Substitutions in a minibinder against a NUDIX hydrolase

The target was a NUDIX hydrolase from Actinomycetes, with this sequence: MTEDFTATLPRKRMAAGALLTDEQGRVLLVEPTYKPSFEIPGGTVEAGESPRAAVVRELEEELGLPVRPGRLLVVDWVPPRPGRTEGLMMLFDGGLLTPAQTGRIRLPPEELRSWAWCTEQQAAERLTELLARRIGAALRARAAGVVAYLENGFAVS

The starting design was this 66-residue minibinder: GMTLEELEREMARLRERAAALQAQFDRLEAAGDEEAGEDIKLTYRHLVRTRKLLREAAAEYNRQAQ

The two are predicted to dock like this:
Amino acid sequence: MTEDFTATLPRKRMAAGALLTDEQGRVLLVEPTYKPSFEIPGGTVEAGESPRAAVVRELEEELGLPVRPGRLLVVDWVPPRPGRTEGLMMLFDGGLLTPAQTGRIRLPPEELRSWAWCTEQQAAERLTELLARRIGAALRARAAGVVAYLENGFAVS
Amino acid sequence: GMTLEELEREMARLRERAAALQAQFDRLEAAGDEEAGEDIKLTYRHLVRTRKLLREAAAEYNRQAQ
Repeated sequence: MTEDFTATLPRKRMAAGALLTDEQGRVLLVEPTYKPSFEIPGGTVEAGESPRAAVVRELEEELGLPVRPGRLLVVDWVPPRPGRTEGLMMLFDGGLLTPAQTGRIRLPPEELRSWAWCTEQQAAERLTELLARRIGAALRARAAGVVAYLENGFAVS
Repeated sequence: GMTLEELEREMARLRERAAALQAQFDRLEAAGDEEAGEDIKLTYRHLVRTRKLLREAAAEYNRQAQ
């Protein structure tokens, strides 16, 4: 069986999500049905799909909202561990959501129990430590007009 | 369109995958590793998608078999 040479090269998983904020600077997080910690809206980048396109798809699936993400804020390399391969996790600026937009949120009930506007402190209490670091870096990157490169949620430059 | 035979094979494949994903989800949940949140999310979402595909294949099989 013959395959394209590039298909034999090492691979990394990719995921992409969005930093969505309100006018107070709170971030939108979602509460899964299947684990206690909250999540940043987003998910796996599929084959043939760009990370930006994955954000569009995931926000439609998770929130029922047609959001067009802006610029990239974070790239976070997550190292491998037993039972999980390495990945590149990206966050895009999802912009401000208005009350009209949040009034139209529709959650998939098998996967998401609720959503909430969270301050950075509330996000740190509800997210895993890794995701809390990633969200904090995304907020600072947006304010500074840069892209933050992280490894396991930590800045390396 | 899949034939009935192709649908039967696909349904068997999807059942096996769902069972494997369920077992993996149960192991991750039992381990209680707070850093496994992304692993749990990925596994659960794949399980939900796999079950949805199985329901769709079964519905199509029943429609064709009538």

Every structure and every effect on binding described here came from computational prediction, and none was measured.

Introduced into the starting binder in round 1, F25→S + I40→V was a large setback for predicted binding. Binder F25 had rested against target Y34, and binder I40 against target Y34 and K35. The variant could not be placed reliably on the target. Two smaller side chains may have left that loop poorly covered, and the starting design remained the baseline.

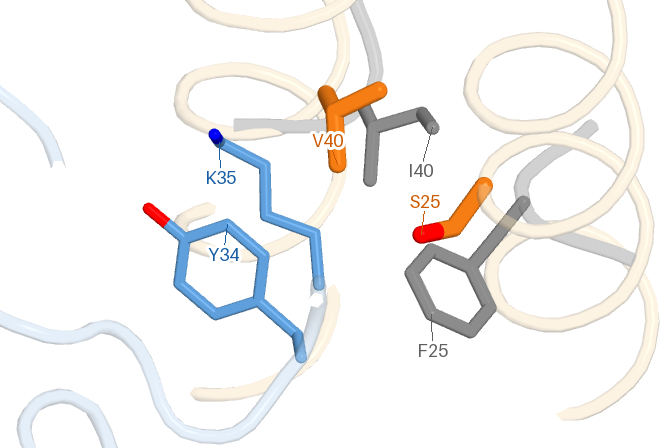
Binder F25→S + I40→V near target Y34 and K35, with old side chains in gray, new ones in orange and target residues in blue. The close-ups each come from a single predicted structure, whose polar contacts are dashed; the text counts only contacts that most of the models share.

In round 2, the D33→E + I40→Y variant was predicted to reduce affinity sharply. Binder D33 had formed a salt bridge with target R81, while binder I40 lay against the target's Y34 loop. Both replacements were larger, so crowding was plausible, but there was no trustworthy bound arrangement to check.

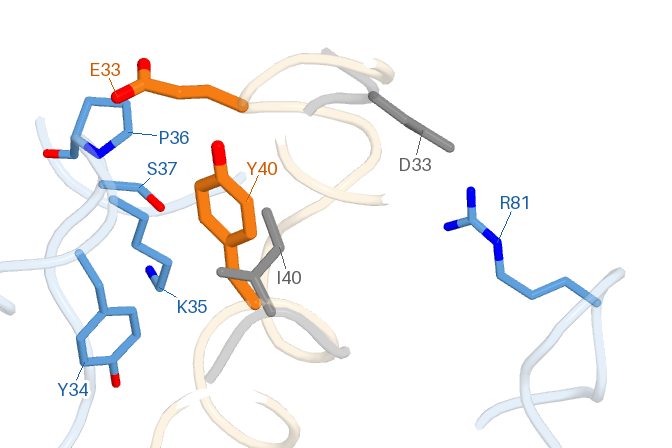
Binder D33→E + I40→Y, laid onto the earlier design's pose, with target Y34, K35, P36, S37 and R81.

One would have expected round 3's A23→R + Y44→R variant to bind more weakly than the baseline. Binder A23 had no consistent partner, whereas binder Y44 had touched target Y34 and E111 and hydrogen-bonded to the backbone of target E110. Losing the aromatic ring seemed the likelier cause, although the variant's placement was uncertain.

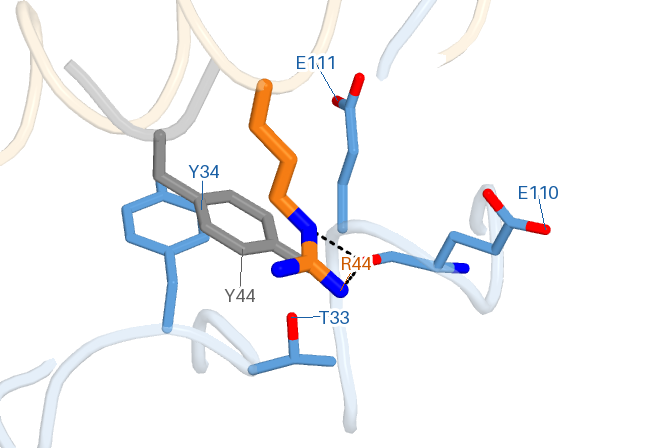
Binder Y44→R with target T33, Y34, E110 and E111.

Introduced in round 4, A36→Y + E38→M was neutral for predicted binding and was not kept. Binder Y36 reached target K35, and binder position 38 traded a salt bridge with target R134 for nonpolar contact with target A15. The whole binder shifted, with gains and losses elsewhere that may have cancelled out.

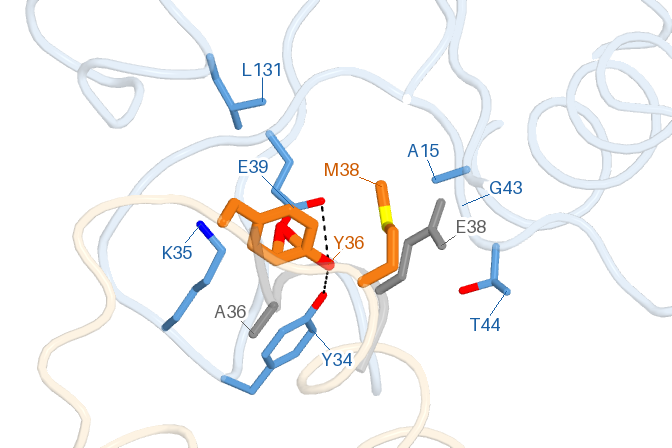
Binder A36→Y + E38→M, with the old binder laid onto the new pose, near target A15, K35, E39 and L131.

For the modelled complex in round 5, Y44→K + R49→K was an affinity-reducing change. It removed the binder's ring beside target Y34 and replaced the arginine that had paired with target E46, and no dependable pose emerged. Since binder position 49 stayed positive, suspicion again fell on the missing tyrosine.

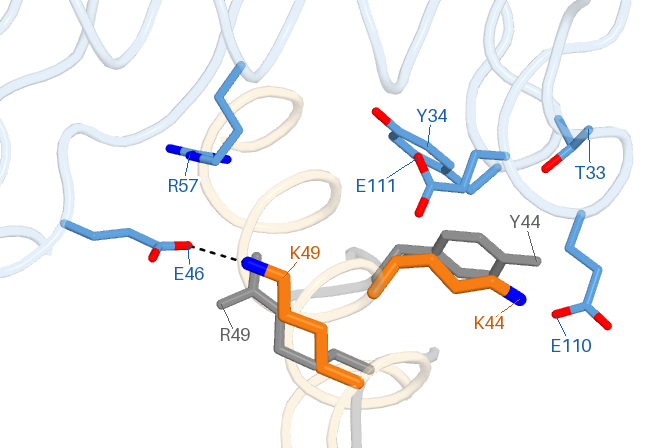
Binder Y44→K + R49→K near target Y34, E46, R57 and E111.

The R45→S + R49→Y variant of round 6 was expected to bind more weakly than the baseline. Binder R45 had formed salt bridges with an acidic cluster of target E58, E61, E62 and E111, and binder R49 with target E46. Removing both positive charges may have been too much for this version of the binder, which no longer docked convincingly.

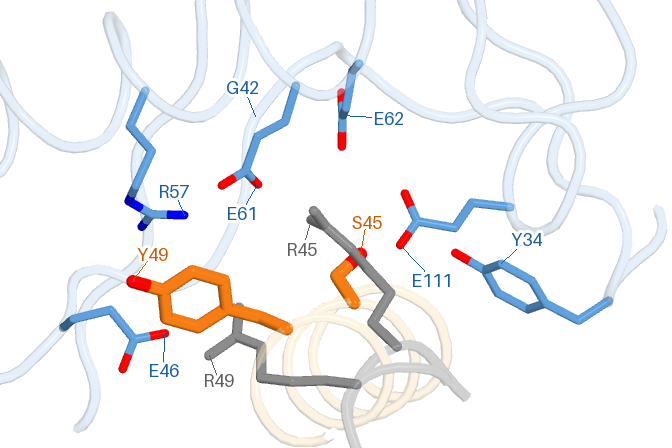
Binder R45→S + R49→Y near target E46, R57, E61, E62 and E111.

Introduced in round 7, E29→K + L42→M improved predicted binding and became the baseline. Both original residues had only grazed the target. Now binder K29 hydrogen-bonded to the backbone of target Y34, as a lysine amine can and a charged glutamate cannot, and binder M42 met target M89. Binder E35 and K41 also gained hydrogen bonds to the target backbone. This round alone could not divide the credit.

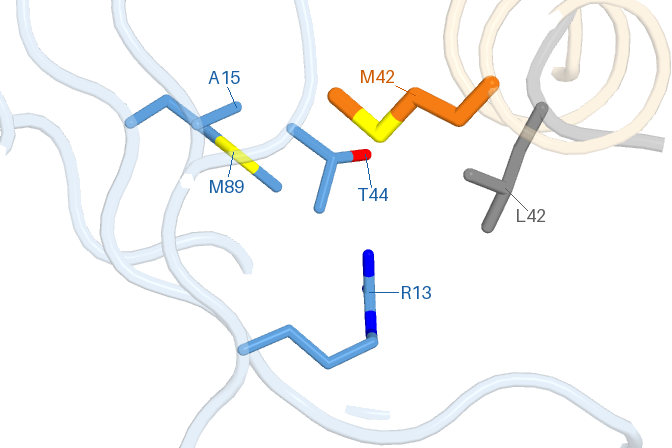
Binder L42→M with target R13, A15, T44 and M89.

In round 8, the F25→L + K29→V variant was computed to be strongly affinity-reducing. Both binder positions had engaged target Y34, and the variant found no reliable placement. Leucine kept the hydrophobicity but lacked the ring, and valine's side chain could not hydrogen-bond, so either loss might have mattered.

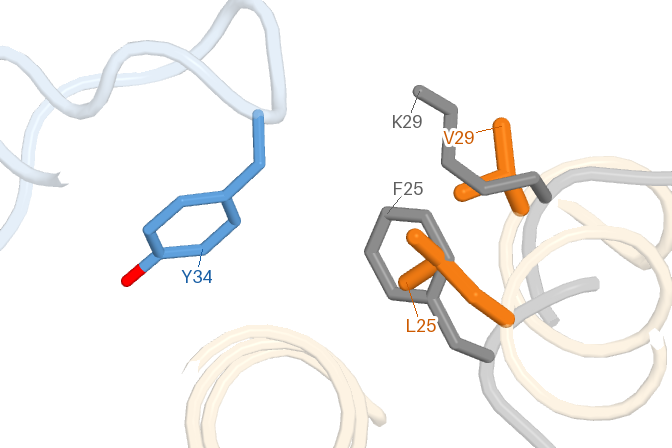
Binder F25→L + K29→V beside target Y34.

One would have expected round 9's K41→F + R49→K variant to bind more tightly than the baseline, and both substitutions were carried forward. Binder K41 had made a salt bridge with target E62 and hydrogen bonds to the backbone of target I40 and G42. Phenylalanine gave these up but stayed against target E39, while binder position 49 switched its salt bridge from target E46 to E61. Possibly a ring filled the space without the cost of stripping water from a charge.

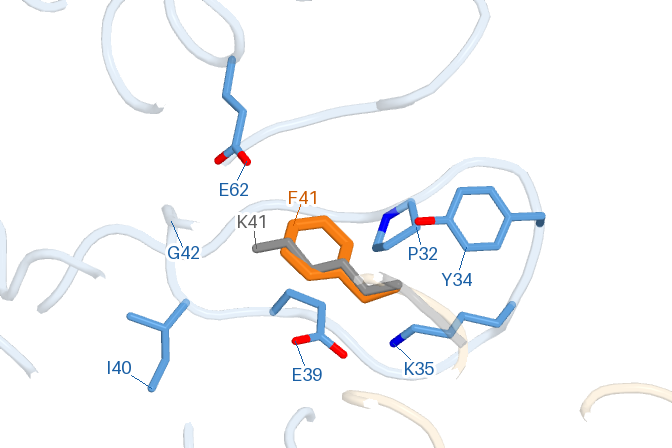
Binder K41→F near target Y34, E39, I40, G42 and E62.

Introduced in round 10, F25→W + F41→H was a major setback for predicted binding. Binder W25 still leaned on target Y34, and binder H41 kept contact with target E39 while adding a hydrogen bond to target Y34. The contacts did not explain the drop, though tryptophan's bulk or histidine's polarity might have fitted poorly.

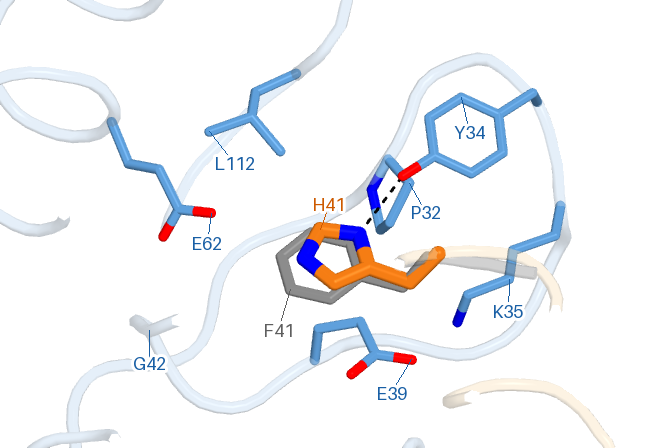
Binder F41→H near target P32, Y34, E39, G42 and E62.

For the modelled complex in round 11, E34→P was affinity-neutral and was not retained. This binder loop position only brushed target T128 before and after, which suggested that its side chain contributed little.

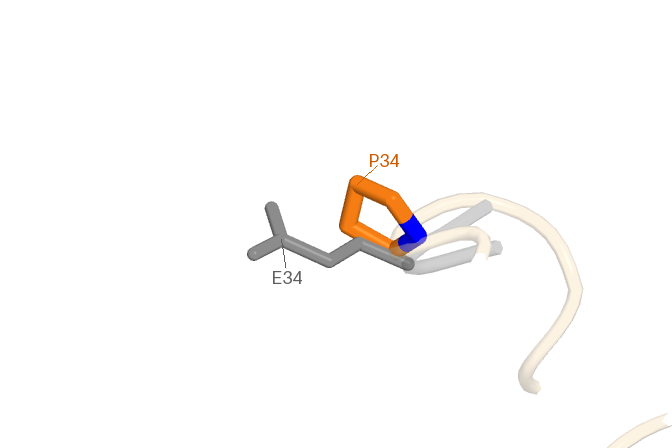
Binder E34→P, with no target residue close enough to be drawn.

The M42→L variant of round 12 was expected to bind more tightly than the baseline, which it replaced. Binder M42 had by then been resting on target A15. The restored leucine touched target A15, G43 and M89, and its backbone hydrogen-bonded to target T44. Binder H46 gained a hydrogen bond to target E46, although binder K29 lost its bond to target Y34. Branched leucine seemed to fit this nonpolar patch better, hinting that round 7 had owed more to E29→K, though the surroundings had since changed.

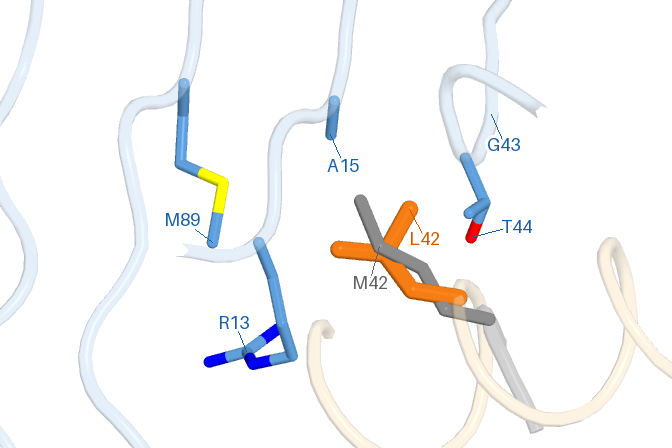
Binder M42→L with target R13, A15, G43, T44 and M89.

Introduced in round 13, R45→D + K49→R was neutral for predicted binding, so the baseline stood. Binder position 45 lost its salt bridges and put a negative charge near target E46, E58, E61 and E62, while gaining a hydrogen bond to the backbone of target T44. Binder R49 lay against target E46 as the lysine had. The contacts did not explain this tolerance, but the salt bridges appeared dispensable in this baseline.

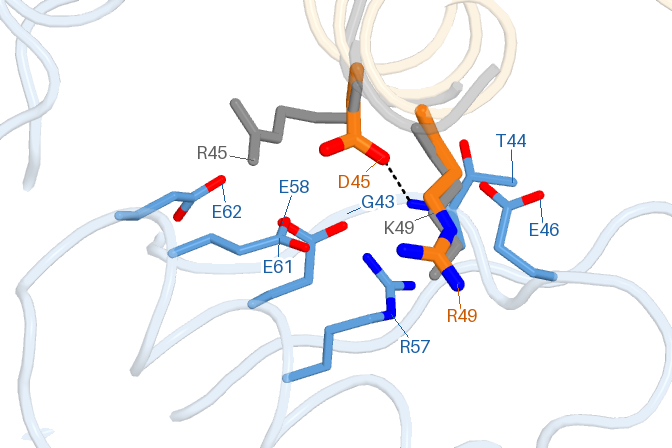
Binder R45→D + K49→R near target T44, E46, R57, E58, E61 and E62.

In round 14, the R45→K + V48→R variant was computed to be affinity-neutral and was set aside. Binder K45 kept salt bridges with target E58 and E62, and binder R48 took over the one with target E111, which valine had hardly reached. Redistributing positive charge around the cluster apparently brought no net gain, perhaps because other contacts, including binder L42's hydrogen bond, were lost.

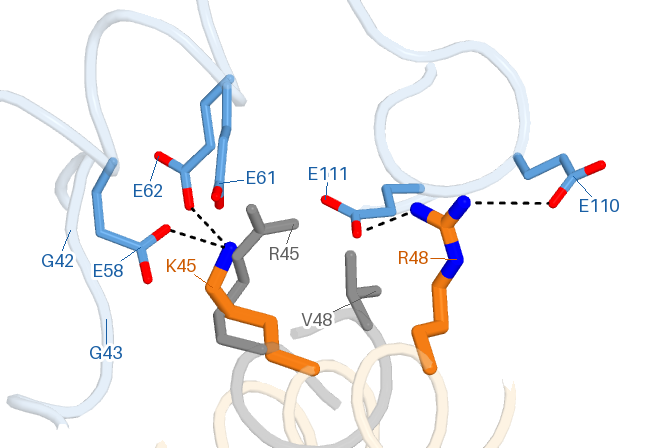
Binder R45→K + V48→R near target G43, E58, E61, E62 and E111.

One would have expected round 15's E38→Y variant to bind far more weakly than the baseline. Binder E38 had touched target L131, formed a salt bridge with target R134 and hydrogen-bonded through its backbone to target E39. Tyrosine preserved only the L131 contact, and binder residues 39 to 41 lost contacts too. Because methionine had been tolerated here in round 4, albeit with another substitution and a shifted pose, the ring's bulk may have mattered as well as the lost charge.

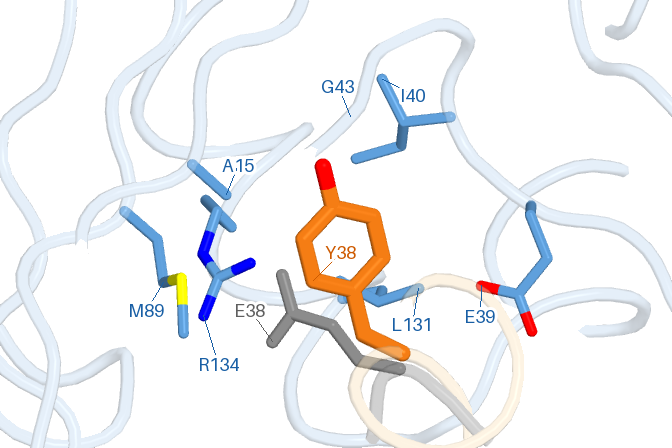
Binder E38→Y near target A15, E39, M89, L131 and R134.

Introduced in round 16, I40→A + K49→Y improved predicted binding and became the baseline. Binder K49 had sat near the like charge of target R57, whereas tyrosine lay against both target E46 and R57, plausibly relieving repulsion. Binder A40 scarcely reached target Y34 and K35, but binder D33 gained a salt bridge with target K35, contact with P36 and a hydrogen bond to the backbone of S37. The smaller residue may have let the two loops approach, though neither substitution was tested alone.

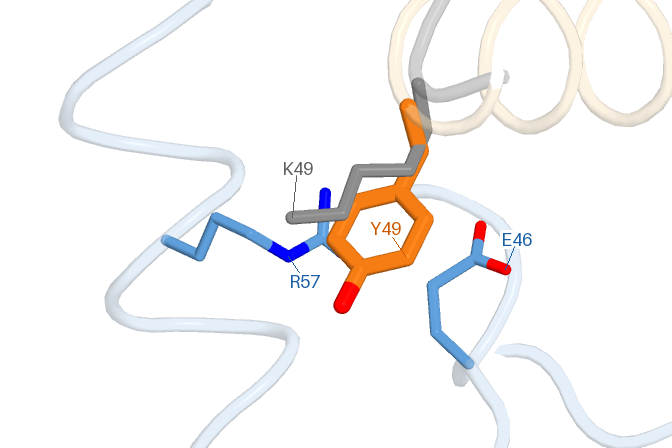
Binder K49→Y with target E46 and R57.

For the modelled complex in round 17, K29→Y + G37→D was an affinity-reducing change and was not kept. Both binder positions had made only glancing contact. Binder Y29 now lay on target Y34 and hydrogen-bonded to its backbone, while binder D37 paired with target K35 but came close to the negative target E39. Binder D33 lost its hold on target K35, P36 and S37, so the new contacts may have displaced better ones.

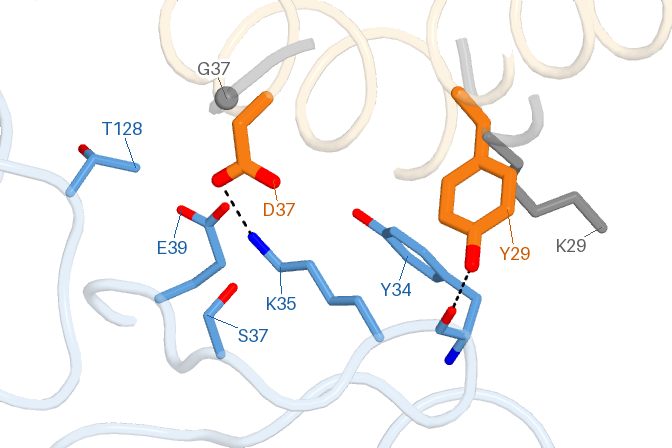
Binder K29→Y + G37→D with target Y34, K35, S37, E39 and T128.

The best design was the round 16 variant, which had a confidently modelled interface and was predicted to bind far better than the start. Its net substitutions were E29→K + I40→A + K41→F + R49→Y, giving this sequence: GMTLEELEREMARLRERAAALQAQFDRLKAAGDEEAGEDAFLTYRHLVYTRKLLREAAAEYNRQAQ

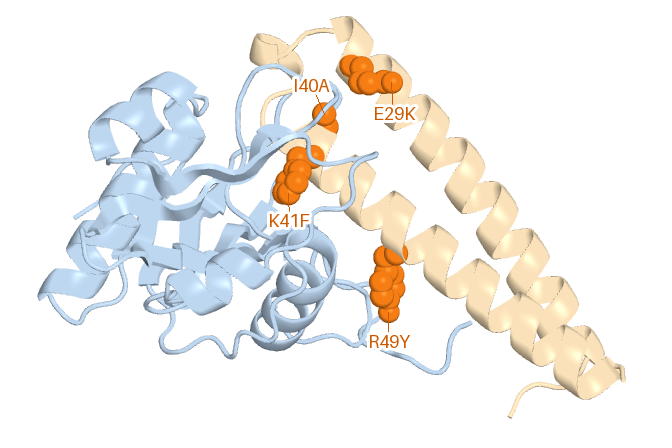
The whole final complex, with the target in pale blue, the binder in pale orange and side chains that differ from the start as orange spheres.

Overall, the predictions favored keeping binder F25 and Y44 against target Y34. Every variant that replaced either fared worse, even with tryptophan at 25, although each also carried a second substitution. Along the binder's second helix, they favored phenylalanine at 41 against target E39 and G42, leucine at 42 against target A15, G43 and M89, and tyrosine at 49 across target E46 and R57. Of those three, only leucine was tested alone.

The favored design also matched acidic binder residues to basic target ones: D33 to K35, E35 to R81, D39 to R81 and R84, and E38 to R134. A small residue at binder position 40 accompanied the closer fit of D33. Binder R45 and K52 faced the target's acidic cluster, but position 45 was more tolerant than its salt bridges suggested, and extra positive charge at 48 showed no benefit.

The clearest thing to avoid in the binder, by these predictions, was tyrosine at 38. Paired substitutions also cautioned against a basic residue at 44, tyrosine at 40, histidine at 41, and an acid at 37 that could compete for target K35.